An antibody Fv against a Campylobacter concisus Sel1 repeat protein

The binder covers a largely helical surface of this Sel1 repeat family protein, where hydrophobic side chains lie between charged residues and a short polar loop. Structures and binding effects alike come from computation, and none has been measured.

Target sequence: MKKSILFLAFAVLSLSANWDENMQNCINKSDAKACESFTKKLSSECENKDKTSCFLYADMLGRGLGVEKDMVRSYEIFKSLCENGSSEACYELATNICKETA

Starting Fv: VH: QVQLVQSGAEVKKPGASVKVSCKASGYFGGIRTLNWVRQAPGQGLEWMGWIFTFLSPTNYAQKVQGRVTMTADTSTSTAYMDLRSLRSDDTAVYYCARNDGVIGGKLVKAIDVWGQGTTVTVSS VL: DIVMTQTPLSLSVTPGQPASISCKSSQSLLDDNGNTFLYWYLQKPGQPPQLLIYEASNRFSGVPDRFSGSGSGTDFTLKISRVEAEDVGIYYCMQAEDDPYTFGQGTKVEIK

Modelled complex:
Amino acid sequence: MKKSILFLAFAVLSLSANWDENMQNCINKSDAKACESFTKKLSSECENKDKTSCFLYADMLGRGLGVEKDMVRSYEIFKSLCENGSSEACYELATNICKETA
Amino acid sequence: QVQLVQSGAEVKKPGASVKVSCKASGYFGGIRTLNWVRQAPGQGLEWMGWIFTFLSPTNYAQKVQGRVTMTADTSTSTAYMDLRSLRSDDTAVYYCARNDGVIGGKLVKAIDVWGQGTTVTVSS
Amino acid sequence: DIVMTQTPLSLSVTPGQPASISCKSSQSLLDDNGNTFLYWYLQKPGQPPQLLIYEASNRFSGVPDRFSGSGSGTDFTLKISRVEAEDVGIYYCMQAEDDPYTFGQGTKVEIK
């Protein structure tokens, strides 16, 4: 019983590393509809000022993953995040080929 | 042009640990996975696991489960693979390799960019 | 684990002649969304592997059109219409349908 419970807990933790069903299906199943649903969720969370969601949404915009590619909007979101203290976004601006709508 | 540059060769004794680094020349965070693949001398390729670099969930091959830790530091665009309790059959070239292709609005599960490899030799 | 079986394991080819490599998986690589998670790599001597074909039949960017992939389900083929000296190395198929990702044993291609 205890070994079975520990095994199930370990298996659940492995599966929960793919936290959102849409994110998991987008990444692990190459599911375009799941990518669209995940991107819509990220966009909504970004409008509600979640910095992690803004970062991921900007990434998906720049690559056209689950949303029509928009390198200008991607750059603007990363710039705003950088100006508001995100060191990760500042690194992205320095290295992202989308900067200056490049 | 994303390139993956790995740390230098390592010589270790059985029971030691090794930590291989993998630095990307471009954007490293976001929706990206990094795989670690090894190749023993004269042998084929063996997948060890992947890490989702931005949020850090990992998935390890059962053969190395419990001995390996994969981590990522998005602020320096660097990933690490730490393999502990080394054995002679861990002697191999270790590759980091990225999946970042997008076609038709979906992430293609192609491992498309490979590091140059890191030789780890485990000998008494 | 999904077992990937390549044939032949070694192939000697006269320059300019075709080559064909078979890869068989122990389970279907086709998912419910119509994706086929089968990939072909070439590892040239002293180099890391490089992607040739993704999702069974799609040529990766920069790969010459003499390389083509085909097959579905469990049976896959890589063809080289005219082998050149630069094509020497070990060819691997890989599946990414299920964890762990697994590779075939490799097919060594040489010029005779």

Numbering is sequential along each chain. Binder residues carry HC or LC, for heavy or light chain, and unprefixed residues are the target's. Initially, CDR-H1 and CDR-H2 cover M23, I27, F55 and L56, CDR-H3 reaches R63 and L65, and CDR-L1 meets the stretch from K29 to D31. Each mutant is built on, and compared with, the baseline, meaning the best design so far.

1. HC I31F, HC R32N and LC F37Y replace an isoleucine against I27, L56 and L65, an arginine salt-bridged to D59, and a phenylalanine against K29 and S30. Together they appear to leave predicted binding about the same, and the baseline stays. HC F31 reaches C26, F38 and M60, and LC Y37 hydrogen-bonds to the K29 backbone, perhaps offsetting the lost salt bridge.

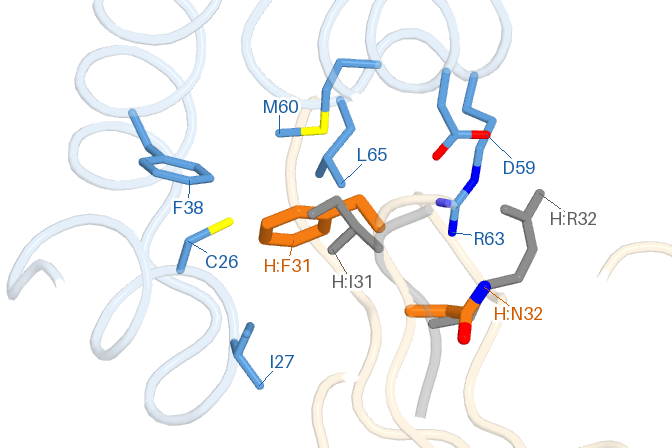
HC I31F and HC R32N near I27, F38, D59 and R63, with old side chains gray, new ones orange and target residues blue. Throughout, dashed lines are the polar contacts of just the one model drawn; a bond that most other predictions lack is treated as absent in the text.

2. HC G30A and HC L55F change residues that only graze the target, near D59 and M23 respectively, while LC E97R changes one with no persistent contact. Predicted affinity increases, and all three enter the baseline. HC A30 packs against F55 and D59, and HC F55 against N18, W19, M23 and L56, while LC R97 makes no lasting contact. Better hydrophobic packing is plausible, though no mutation is isolated.

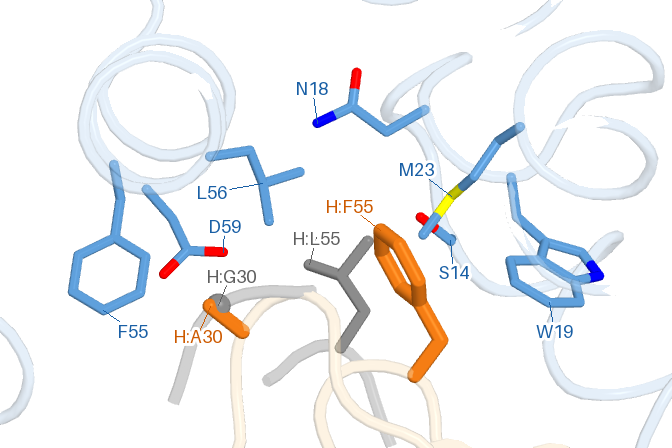
HC L55F and HC G30A with W19, M23, F55, L56 and D59.

3. HC F52Q removes a CDR-H2 ring lying against W19, M23 and I27. Swapped into the baseline, it boosts predicted binding and is kept. The glutamine hydrogen-bonds to N28, suggesting that an amide suits this edge of the hydrophobic patch better than a ring without polar groups.

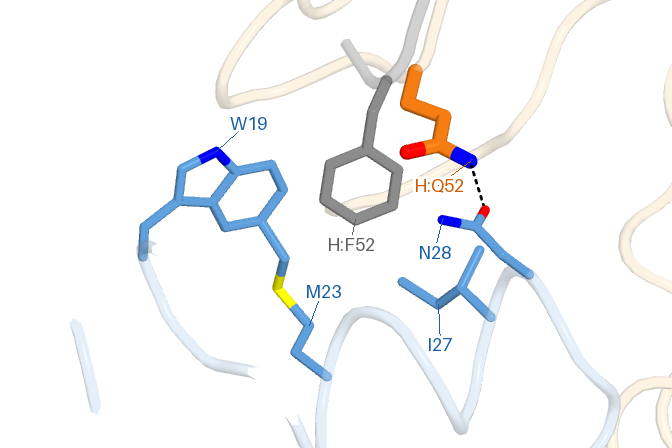
HC F52Q with W19, M23, I27 and N28.

4. HC F54Y, HC D100Q and HC K109A alter a ring against T52, F55 and L56, an aspartate salt-bridged to R63, and a lysine bonded to the N28 backbone. Binding-wise, the mutant is predicted to be severely impaired. It has no reliable docked position, so the contacts cannot say which mutation is responsible.

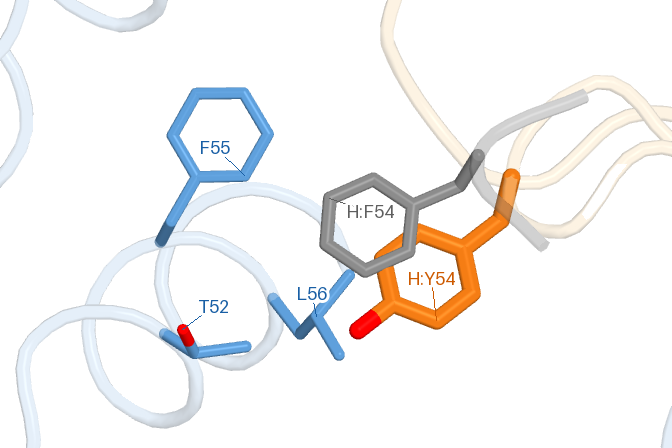
HC F54Y, overlaid on the baseline pose, with T52, F55 and L56.

5. HC Y27F, HC F54V and HC F55L trim aromatics that touch, respectively, E92, the T52/F55/L56 patch, and W19 and M23. With these introduced, the modelled complex is much weaker. HC L55 keeps its partners, but HC F27 loses steady contact and HC V54 only brushes L56. Valine may be too short to cover that patch.

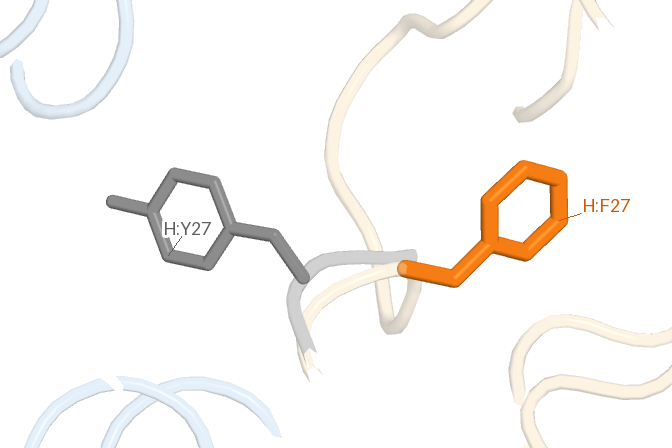
HC Y27F, with the baseline binder overlaid on the mutant pose and no target residue near enough to draw.

6. HC D100Q, now alone, neutralizes the aspartate paired with R63. It appears to impair predicted binding severely, leaving no dependable pose. The charge pair probably helps seat CDR-H3 in this baseline, and this mutation could by itself account for mutant 4.

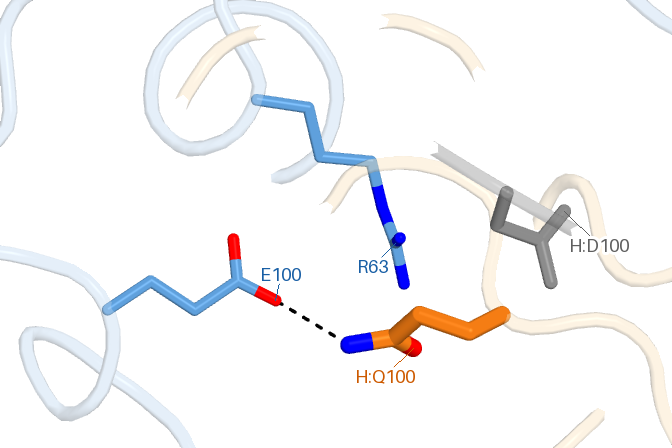
HC D100Q with target residues R63 and E100.

7. HC R32Y replaces the arginine that pairs with D59 while lying against the like-charged R63. Computed affinity decreases relative to the baseline. The tyrosine only skims R63, and HC V102 loses its packing there. Losing the salt bridge may be the cost in this setting, although mutant 1 tolerated that loss alongside other changes.

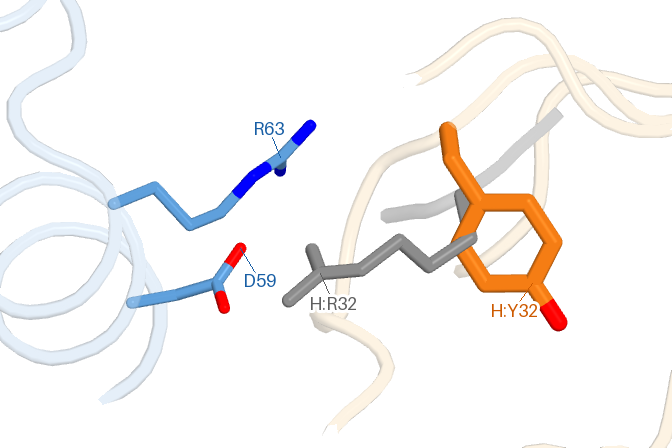
HC R32Y with D59 and R63.

8. HC Y27L exchanges the ring resting on E92 for an aliphatic side chain. The swap does not appreciably alter predicted binding, and it is not kept. Leucine also packs against E92, so this contact seems not to need an aromatic.

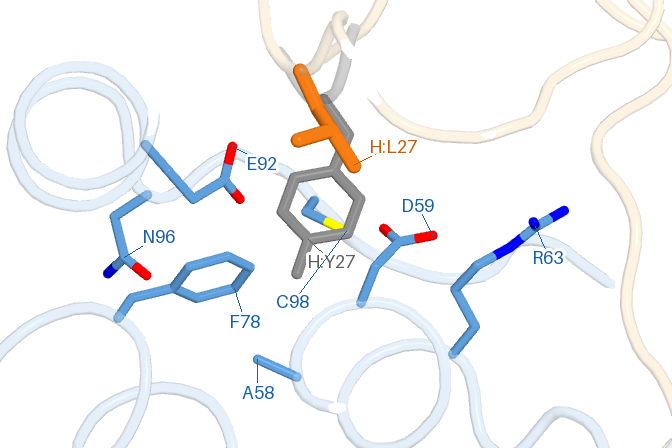
HC Y27L with D59, R63, E92 and N96.

9. HC A30G, HC F55L and HC K109P remove a methyl against D59, a ring against W19 and M23, and the lysine bonded to N28. Binding is predicted to be impaired. HC G30 and HC P109 hardly reach the target, and HC L55 trades W19 for V12. Thinner contact at several sites is the likely cause.

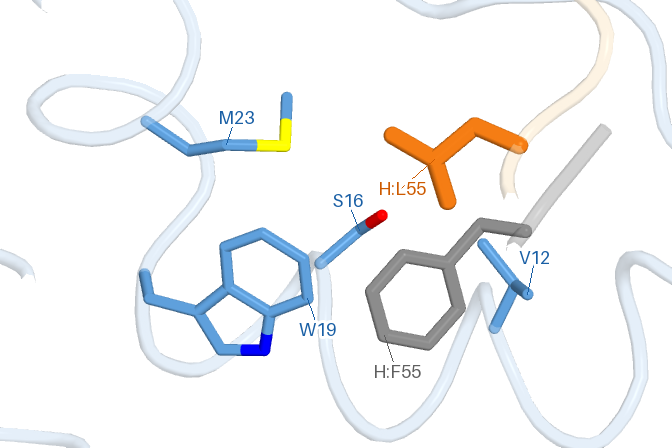
HC F55L with V12, S16, W19 and M23.

10. HC R32Y, HC F54Y and HC K109A change the arginine paired with D59, the ring on T52, F55 and L56, and the lysine at N28. With them, the modelled complex is tighter, and all three join the baseline. The pose shifts: HC Y54 keeps its packing and hydrogen-bonds to E88, HC A109 packs on N28 and bonds to S30 through its backbone, and HC Y32 just brushes I27. The backbones of HC A30 and HC I31 gain bonds to D59, perhaps standing in for the arginine. Since HC R32Y was unfavorable alone, its partners or the new pose presumably compensate.

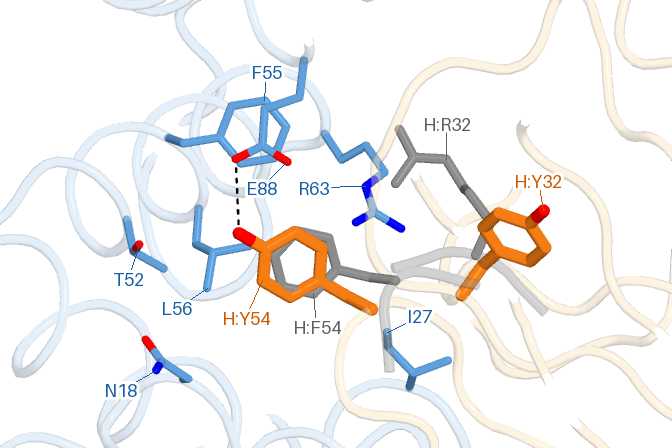
HC F54Y and HC R32Y with I27, T52, F55, L56, R63 and E88.

11. HC Y32D, HC F55Y and LC N35S alter a tyrosine grazing I27, a ring against W19 and L56, and an asparagine bonded to the K29 and S30 backbones. They appear to impair predicted binding greatly. No trustworthy pose emerges, which leaves the cause open.

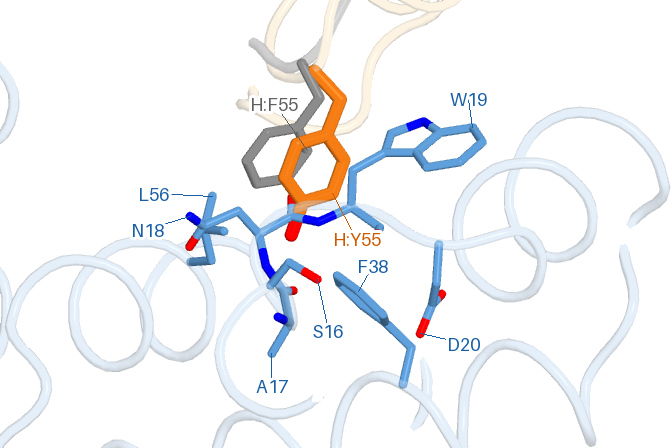
HC F55Y, overlaid on the baseline pose, with N18, W19, F38 and L56.

12. HC G105I and HC V108I enlarge CDR-H3 residues that lightly touch R63 and S30, respectively, and LC N35S again shortens the asparagine at K29 and S30. Predicted affinity falls sharply, again without a reliable pose. The shared LC N35S is a suspect, as serine may not reach those backbones, but it is not isolated.

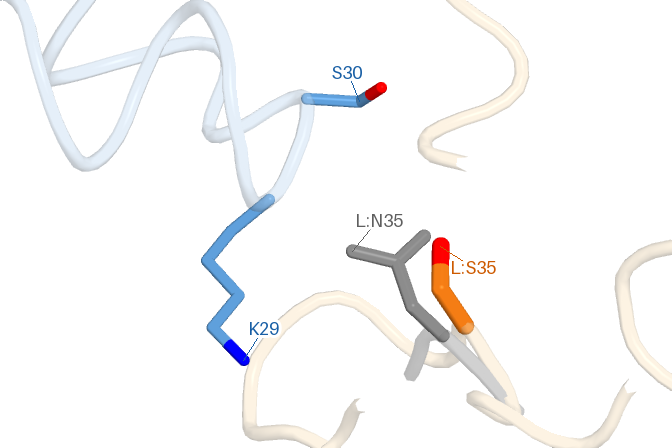
LC N35S with K29 and S30.

13. HC F28I, HC Y32R and HC V108I change residues in marginal contact with R63, I27 and S30, respectively. Swapped into the baseline, they strongly impair predicted binding. HC R32 regains its D59 salt bridge, again beside the positive R63, both isoleucines make only glancing contact, and HC L107 loses C26. Restoring the bridge is evidently not enough, and the contacts explain little of the drop.

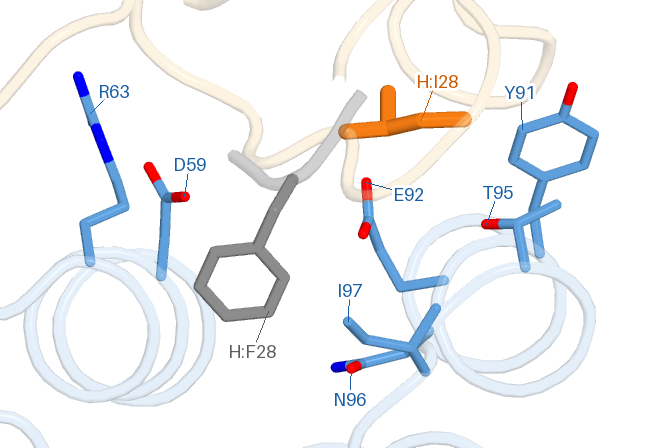
HC F28I with D59, R63, Y91, E92 and T95.

14. HC Y54F, HC F55L and HC L107Y replace the tyrosine bonded to E88, the ring against W19 and L56, and a leucine nestled among C26, S30, D31, A32 and C35. Binding is computed to be heavily impaired. HC F54 loses the E88 bond, HC L55 trades L56 for M23, and HC Y107 leaves C26, S30 and D31 for L65 and the G66 backbone. Tyrosine may be too large for the leucine's niche, though any of these changes could contribute.

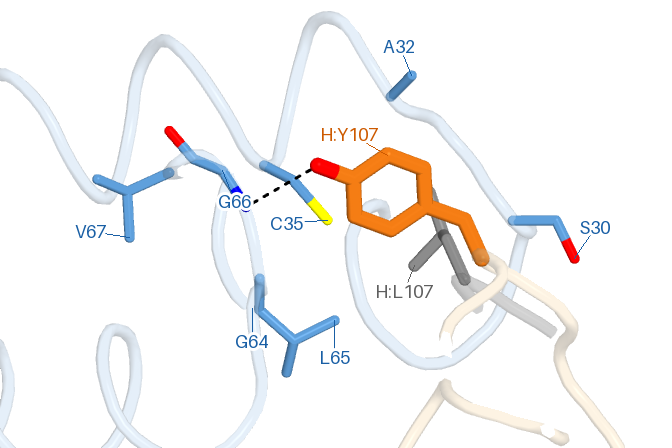
HC L107Y with S30, A32, C35, L65 and G66.

15. HC Y27F and HC G29L change residues at the fringe near E92, and HC A30G removes the alanine that packs on F55 and bonds to D59. With these, the predicted complex is weaker. HC F27 skims T95 and N96, HC L29 and HC G30 make no steady contact, and HC Y54 loses E88. CDR-H1 seems to settle differently, with HC F28 now against F55 and E92.

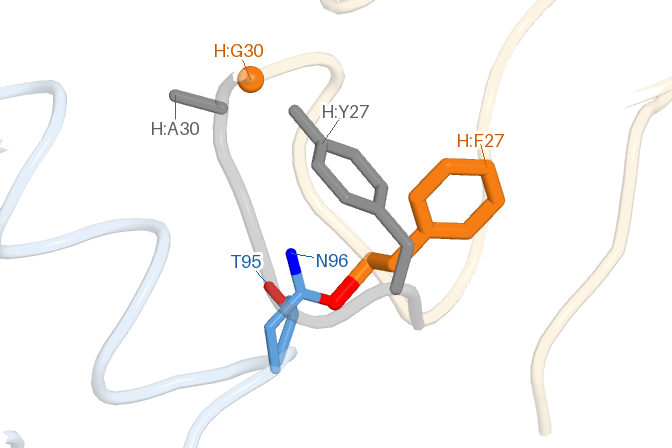
HC Y27F and HC A30G near T95 and N96, with the baseline binder overlaid on the mutant pose.

16. HC A30W, HC F55H and LC N35D replace the alanine at F55 and D59, the ring at W19 and L56, and the asparagine at K29 and S30. They appear to impair predicted binding severely. HC W30 touches F55 without the D59 bond, HC H55 and LC D35 scarcely make contact, and HC Y54 loses F55 and E88. These losses presumably outweigh a regained salt bridge between HC D100 and R63.

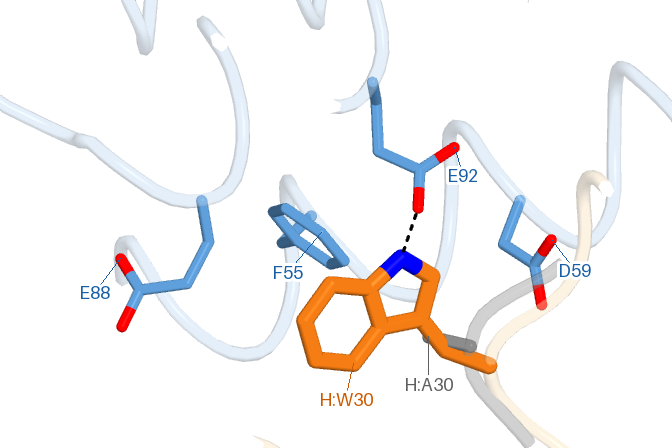
HC A30W with F55, D59, E88 and E92.

17. HC F28N and LC N33R change residues grazing R63 and D31, respectively, and HC A30Y enlarges the alanine at F55 and D59. Predicted affinity decreases. HC N28 has no steady contact, while LC R33 salt-bridges to D31. HC Y30 packs on F55 and bonds to E88, the very contacts that HC Y54 loses, so a large residue here may compete with it.

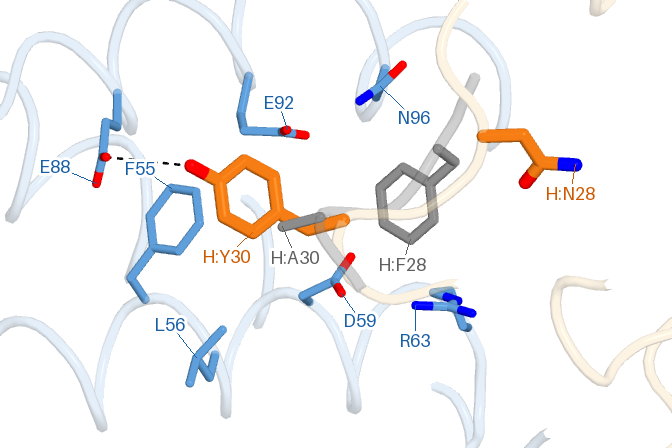
HC A30Y and HC F28N with F55, L56, D59, R63 and E88.

The best design is mutant 10, which carries HC G30A, HC R32Y, HC F52Q, HC F54Y, HC L55F, HC K109A and LC E97R. Its interface is modelled with confidence, and it is predicted to bind far better than the starting Fv.

Final Fv: VH: QVQLVQSGAEVKKPGASVKVSCKASGYFGAIYTLNWVRQAPGQGLEWMGWIQTYFSPTNYAQKVQGRVTMTADTSTSTAYMDLRSLRSDDTAVYYCARNDGVIGGKLVAAIDVWGQGTTVTVSS VL: DIVMTQTPLSLSVTPGQPASISCKSSQSLLDDNGNTFLYWYLQKPGQPPQLLIYEASNRFSGVPDRFSGSGSGTDFTLKISRVEAEDVGIYYCMQARDDPYTFGQGTKVEIK

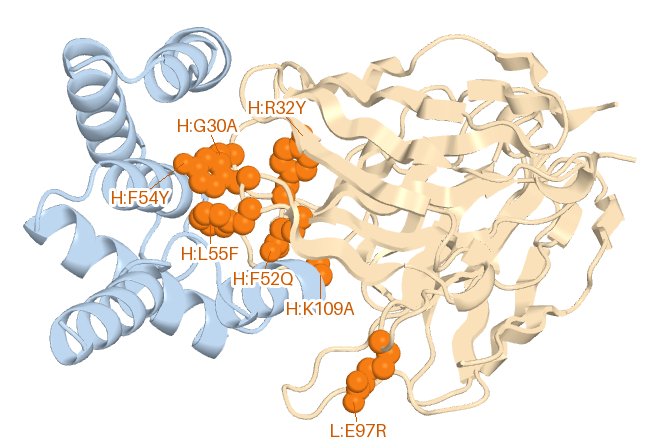
The whole final complex, with the target pale blue, the binder pale orange and side chains that differ from the start as orange spheres.

The predictions favor hydrophobic cover of the helices, edged with hydrogen bonds. They favor tyrosine at HC 54, spanning T52, F55 and L56 and reaching E88, and phenylalanine at HC 55 against W19 and L56. Alanine suits HC 30, whose backbone joins that of HC I31 in bonding to D59. Around the N28 to A32 stretch, the preferred set is leucine at HC 107, alanine at HC 109 and asparagine at LC 35. Most of these preferences rest on combined mutations. The clearest single results favor glutamine over phenylalanine at HC 52 and aspartate over glutamine at HC 100, beside R63, although HC D100 bonds only through its backbone in the final pose.

The predictions argue against bulk at HC 30 or HC 107, smaller side chains at HC 54 or HC 55, and replacing LC N35. Nor does an added salt bridge guarantee a gain, since mutants that acquire one while losing packing elsewhere are predicted to bind less well.